# Substitutions in an antibody Fv against rubredoxin HupI

The target is the probable rubredoxin HupI of *Rhizobium leguminosarum* bv. *viciae*.

Target sequence: MSAFENFGKRETVSDDRMECGICWHVYDPAEGDPVWQIPPGTPFSNLTEDWRCPNCDALQSKFMRLGDGR

Starting Fv, with heavy (HC) and light (LC) chains each numbered sequentially: VH: QVQLVESGGGVVRPGRSLRLSCAASGFTFDDYSMNWVRQAPGKGLEWVAYITEYSEFIYYRDSVKGRFTISRDDSKNTLYLQMNSLRTEDTAVYYCARNSKVYDGDRPTGMKMDVWGLGTTVTVSS VL: DIVMTQSPLSLSVTPGEPASISCRSSQSLLNINGYNALDWYLQKPGHSPQLLIYLASERDSGVPDRFSGSGSGTEYTLKISRVEAEDVGVYYCMQSFKLPLTFGQGTKLEIK

The two are predicted to dock like this:
Amino acid sequence: MSAFENFGKRETVSDDRMECGICWHVYDPAEGDPVWQIPPGTPFSNLTEDWRCPNCDALQSKFMRLGDGR
Amino acid sequence: QVQLVESGGGVVRPGRSLRLSCAASGFTFDDYSMNWVRQAPGKGLEWVAYITEYSEFIYYRDSVKGRFTISRDDSKNTLYLQMNSLRTEDTAVYYCARNSKVYDGDRPTGMKMDVWGLGTTVTVSS
Amino acid sequence: DIVMTQSPLSLSVTPGEPASISCRSSQSLLNINGYNALDWYLQKPGHSPQLLIYLASERDSGVPDRFSGSGSGTEYTLKISRVEAEDVGVYYCMQSFKLPLTFGQGTKLEIK
């Protein structure tokens, strides 16, 4: 169950980049966020509730999906 | 070939409404965020409003919030500005402007307003 | 809101001579990616604005190389190495760091 659960969660977690609507900063899950010490591979939906744009301090609600080709 | 053309300006009394249009041609309108920028007679440029692709995010300068509504109809390649409760200080030439994202390789680095319309004049006077 | 201040507000230049326009911001325009989000526009008499420089130093397509931008943080400069008659108009800096977008007051360039 543990391996299946981890496999499913990792494969279904979105890798979408997210763009700040205020300053156009891009959160890229592949890079994480060094300012907030968010490791590479962290989806936007997994960010802690208190995370804000490291460039302009905008709330997560100001971010939009970038390059949605799916 | 890339072009933006505004229309809908006019002379109105305070408290009235106008709707501006900005017709886009020569590029894929759906792919770009857009701005309205205005310029009062003999004055500088003043940003007014911003709308993203697919209208997912909209932002206004404080002095027009609640009175102006920015919108877009991608099927008609047209940007709009509905201006309600007009005041004399809204008197200006109104420009629409296209935003382009700036990249360094695949890395996003900023934005620029690289295409501007011809402008349409709004005069609010008693 | 980020306040943009230009100097001088008016400039009269002999044709073929250089010109320099300064722009100051009330806070740093250096974004997290290391780029200075400062743009320059020219509005020629009777025309709409046109983009000259973006990200402080990048010329937009078709802009002659006599135009150059420099600066970082809160201080920026537009230089024209040799002013030509077609360069007459009002120059605006604008911060593109974040909404709301804000312009400087403008610098009117004239030929004397």

Every structure and outcome described here is a model's prediction, not an experimental measurement.

## The heavy chain at target E19 and the C-terminal tail

Step 1 introduces HC K101R, D106R and M111R; relative to the starting design, predicted binding improves. HC R101 keeps the lysine's salt bridge to target E19 and also reaches target L66. HC R111 lies against target W24, as methionine does, but adds its own bridge to E19. HC R106 forms a backbone hydrogen bond with target R17. Arginine's long stem and charged tip plausibly suit an acid flanked by hydrophobic residues, though no substitution can be credited alone. This variant becomes the reference, the best design so far and the basis for further steps.

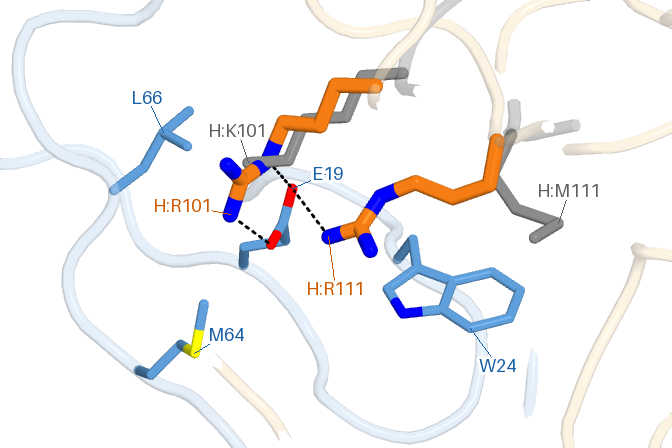
HC K101R and M111R beside target E19, W24 and L66, with old side chains gray, new ones orange and target residues blue. The close-ups each come from a single predicted structure, whose polar contacts are dashed; the discussion ignores those that don't recur across predictions.

If HC E53Q is introduced in step 2, binding is expected to improve. The glutamate only grazes target M64, and the glutamine only grazes target G69 and R70. Nearby, however, HC D31 and R101 gain hydrogen bonds to the backbone of that tail. Removing the charge may help the tail settle against the heavy chain. This variant becomes the reference.

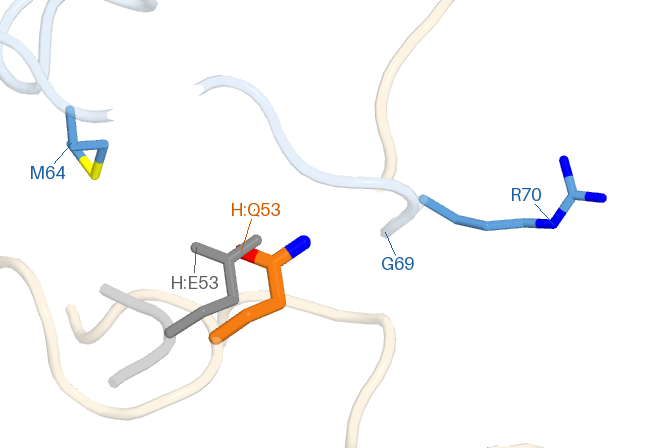
HC E53Q with target M64, G69 and R70.

After HC R101K and R107Y in step 3, the Fv is predicted to bind more loosely. HC K101 hydrogen-bonds to the target R70 backbone but lacks the arginine's salt bridge to target E19, while HC Y107 gives up a bridge to target E31. Either lost charge pair could account for the decline.

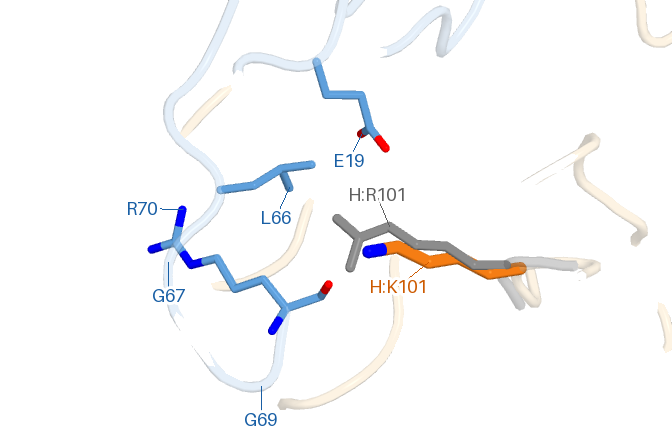
HC R101K with target E19, L66, G69 and R70.

## The CDR3 loops around target I22, C23 and W24

Next to the reference, the step 4 variant, HC Q53T with LC S96I and K98Y, is predicted to bind about equally well. LC I96 rests on target W24, which serine hardly reaches, and LC Y98 keeps the lysine's contacts with target I22 and C23. HC T53 stays peripheral. HC F57 loses target M64, perhaps offsetting the added packing. The reference stands.

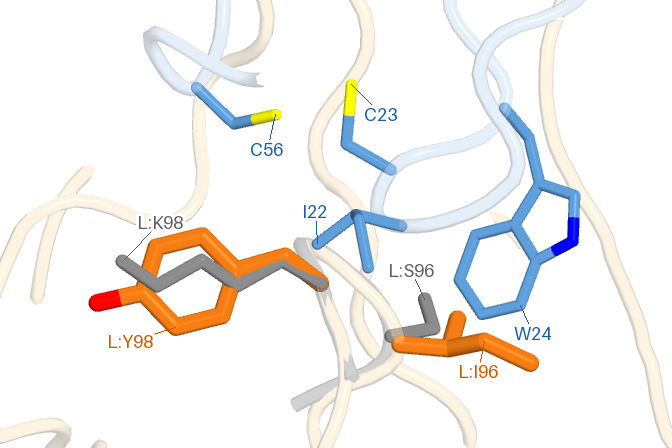
LC K98Y and S96I with target I22, C23 and W24.

In step 5, modelled binding under HC N99Y, HC P108V and LC K98N is impaired. HC Y99 gains packing against target W24, and LC N98 still meets target I22 and C23. HC V108 keeps target V26 but loses L66. Removing proline may loosen the loop, although the contacts identify no clear cause.

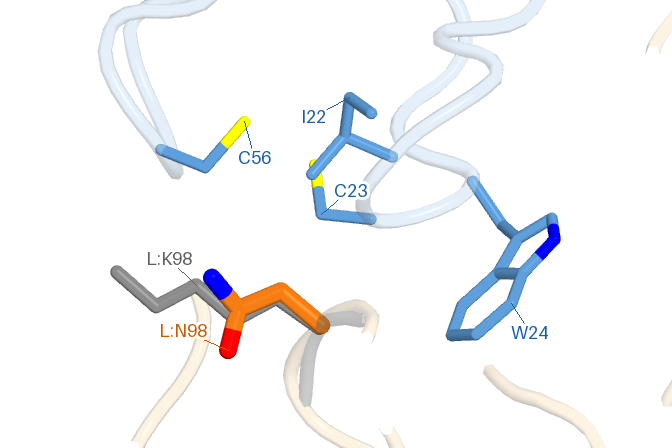
LC K98N with target I22, C23 and W24.

## The heavy-chain loops from target K62 to R70

Step 6 introduces HC D31E and R101N; relative to the reference, predicted binding deteriorates sharply. Short, neutral HC N101 makes a backbone hydrogen bond with target R70 but reaches neither E19 nor L66 of the target. HC E31 still touches R70, without the aspartate's backbone pairing. As in step 3, losing the arginine is a plausible cause.

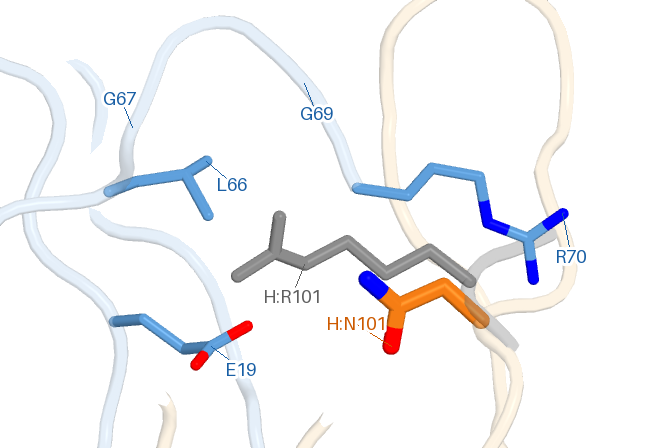
HC R101N with target E19, L66, G69 and R70.

If HC E56T, HC F57S and LC K98L are introduced in step 7, binding is expected to weaken greatly. The HC F57 ring covers target G21, I22, K62 and M64, whereas serine makes no lasting contact. HC T56 remains marginal, and LC L98 adds target C56 to the lysine's contacts. Uncovering the ring's broad patch probably outweighs that addition.

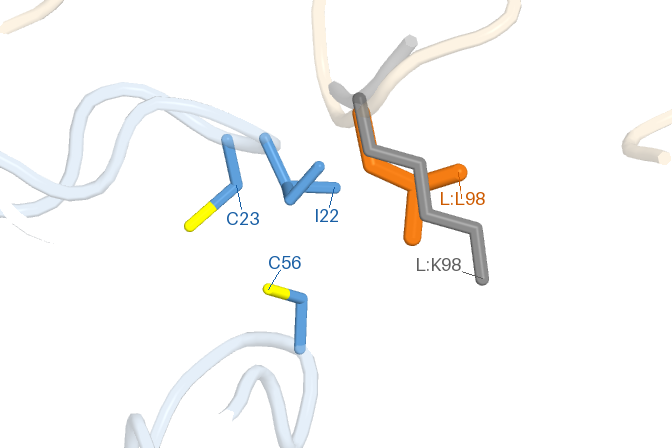
LC K98L with target I22, C23 and C56.

After HC D31Q and F57T in step 8, the Fv likely binds more loosely, according to the model. HC Q31 retains the backbone pairing with target R70 but not the packing against the tail. HC T57 merely brushes target M64, again suggesting that a small polar side chain cannot replace the ring.

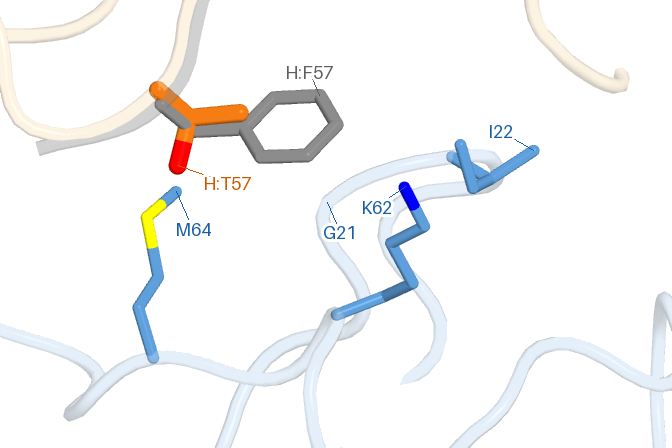
HC F57T with target G21, I22, K62 and M64.

Next to the reference, the step 9 variant, HC N99A with LC E58N, has about the same computed affinity. HC position 99 only skims the target as either residue, and LC position 58 makes no sustained contact, so there is apparently little to lose. Steps 5 to 9 leave the reference unchanged.

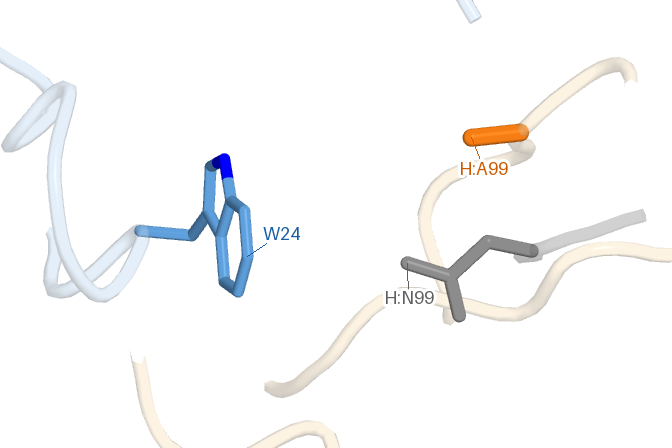
HC N99A with target W24.

## CDR-L1 at target P54 and N55

In step 10, predicted binding under HC E56D and LC I32L is improved. The shorter HC D56 settles against target M64, while HC T52 loses that contact and HC D31 gains a salt bridge to target R70. LC L32 reproduces the isoleucine's contacts with target H25, P54 and N55. The visible changes lie in the heavy chain, but a better leucine fit cannot be excluded. Both substitutions enter the reference.

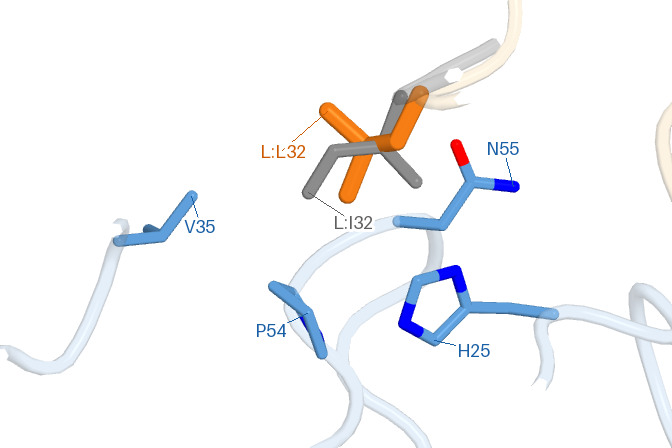
LC I32L with target H25, P54 and N55.

Step 11 introduces HC R106Y, HC R107S and LC L32R; relative to the reference, modelled binding deteriorates greatly. HC Y106 leaves target R17 for E19 and V26, and HC S107 loses the bridge to target E31. LC R32 trades target H25 for V35 and a hydrogen bond to the P54 backbone. The Fv also shifts on the target and HC D31 releases target R70, so the cause is hard to localize.

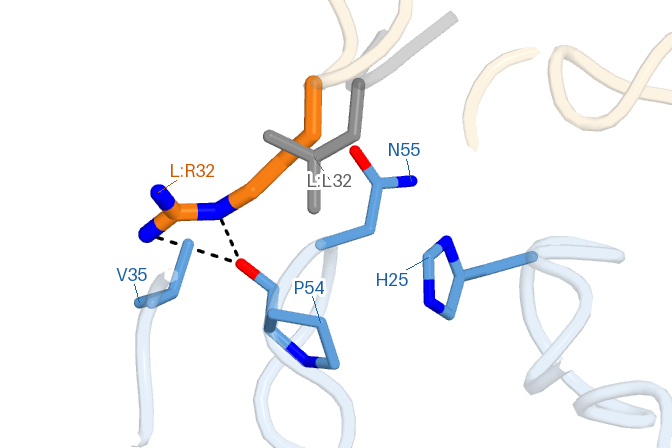
LC L32R with target H25, V35, P54 and N55.

## The strands bearing target E19, W24 and M64

If HC F57Y, Y59I and R111V are introduced in step 12, binding is expected to weaken severely. HC Y57 covers the same patch as phenylalanine, but HC I59 scarcely reaches target I22, where the original tyrosine rests. HC V111 keeps target W24 and loses the bridge to target E19. The latter two substitutions seem the likelier causes.

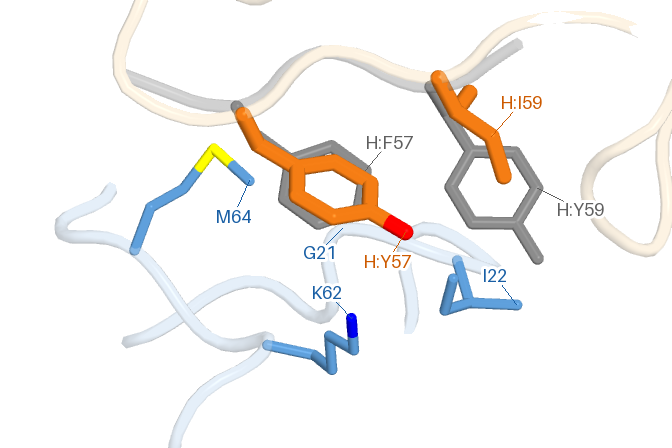
HC F57Y and Y59I with target G21, I22, K62 and M64.

After HC R101W alone in step 13, the Fv is predicted to bind more loosely. The indole touches target E19, W24, V26, L66 and D68, but forms neither the salt bridge to E19 nor the hydrogen bond to target G69. The binding orientation shifts, and HC D31 loses target R70. Broad packing appears to be a poor substitute for arginine's polar interactions.

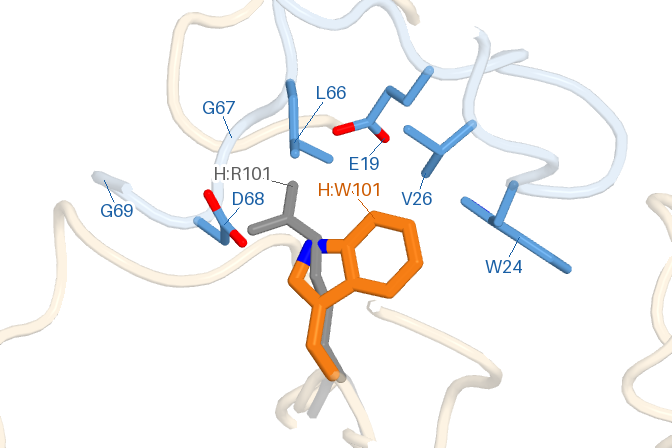
HC R101W with target E19, W24, V26, L66 and D68.

Next to the reference, the step 14 variant, HC Y50N with Y54N, is modelled to bind about equally well. Neither asparagine holds a contact, so HC Y50's hydrogen bond and packing with target W24 disappear, as does HC Y54's contact with target G67. The contacts do not explain this tolerance. The reference is retained.

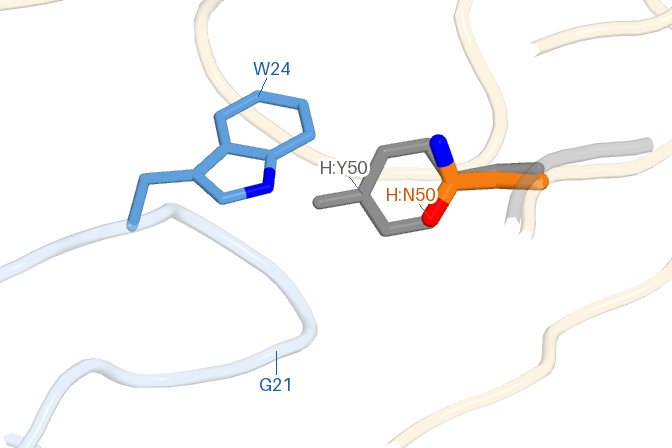
HC Y50N with target G21 and W24.

## The edges near target G67, E31 and H25

In step 15, predicted binding under HC D30S, Y54F and V102I is preserved. HC positions 30 and 102 have no stable target contact before or after, and HC F54 touches target G67 more lightly than tyrosine does. Together with step 14, this suggests that HC Y54 contributes little. These substitutions are not carried forward.

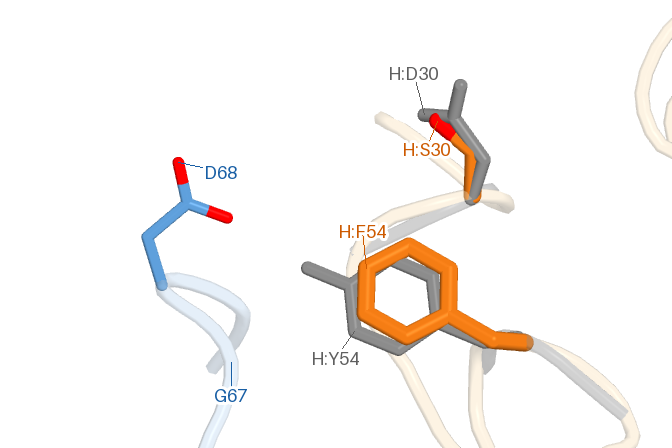
HC Y54F and D30S with target G67 and D68.

Step 16 introduces HC R107Y and LC L32R; relative to the reference, computed binding deteriorates. HC Y107 exchanges the bridge to target E31 for packing and a backbone hydrogen bond at target V26. LC R32 again bonds to the target P54 backbone but loses target H25. The new contacts apparently fail to compensate, though neither substitution is tested alone.

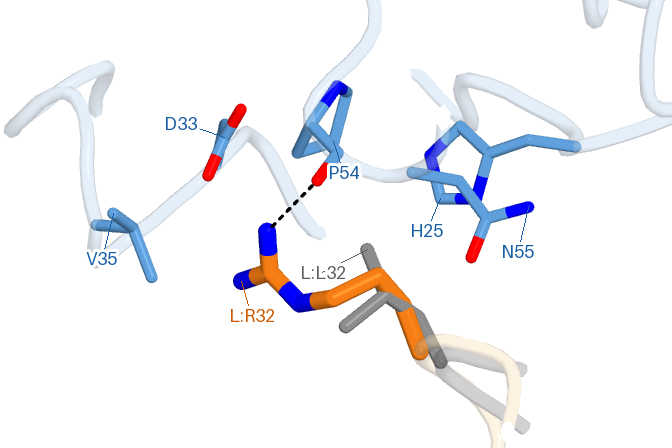
LC L32R with target H25, P54 and N55.

## The whole interface

The best design overall is the step 10 variant, predicted to bind far better than the start. It carries HC E53Q, E56D, K101R, D106R and M111R, together with LC I32L.

Final sequence: VH: QVQLVESGGGVVRPGRSLRLSCAASGFTFDDYSMNWVRQAPGKGLEWVAYITQYSDFIYYRDSVKGRFTISRDDSKNTLYLQMNSLRTEDTAVYYCARNSRVYDGRRPTGRKMDVWGLGTTVTVSS VL: DIVMTQSPLSLSVTPGEPASISCRSSQSLLNLNGYNALDWYLQKPGHSPQLLIYLASERDSGVPDRFSGSGSGTEYTLKISRVEAEDVGVYYCMQSFKLPLTFGQGTKLEIK

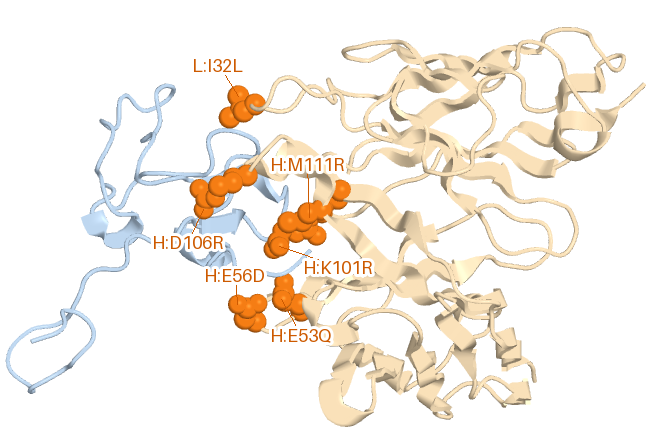
The final complex, with the target pale blue, the Fv pale orange and side chains that differ from the start as orange spheres.

The predictions favor arginines facing the target's acids: HC R101 and R111 at E19, and HC R107 at E31. The evidence is firmest for HC R101, which also holds the target's tail alongside HC D31. Nearby, glutamine is favored over glutamate at HC 53. Combined substitutions point to aromatic rings at HC 57 and 59 over target I22, aspartate at HC 56 beside target M64, and leucine at LC 32 against target H25, P54 and N55.

HC positions 30, 50, 54 and 102 appear tolerant of the changes tried. The predictions argue against small polar residues at HC 57, arginine at LC 32, and trading the CDR-H3 salt bridges for extra packing.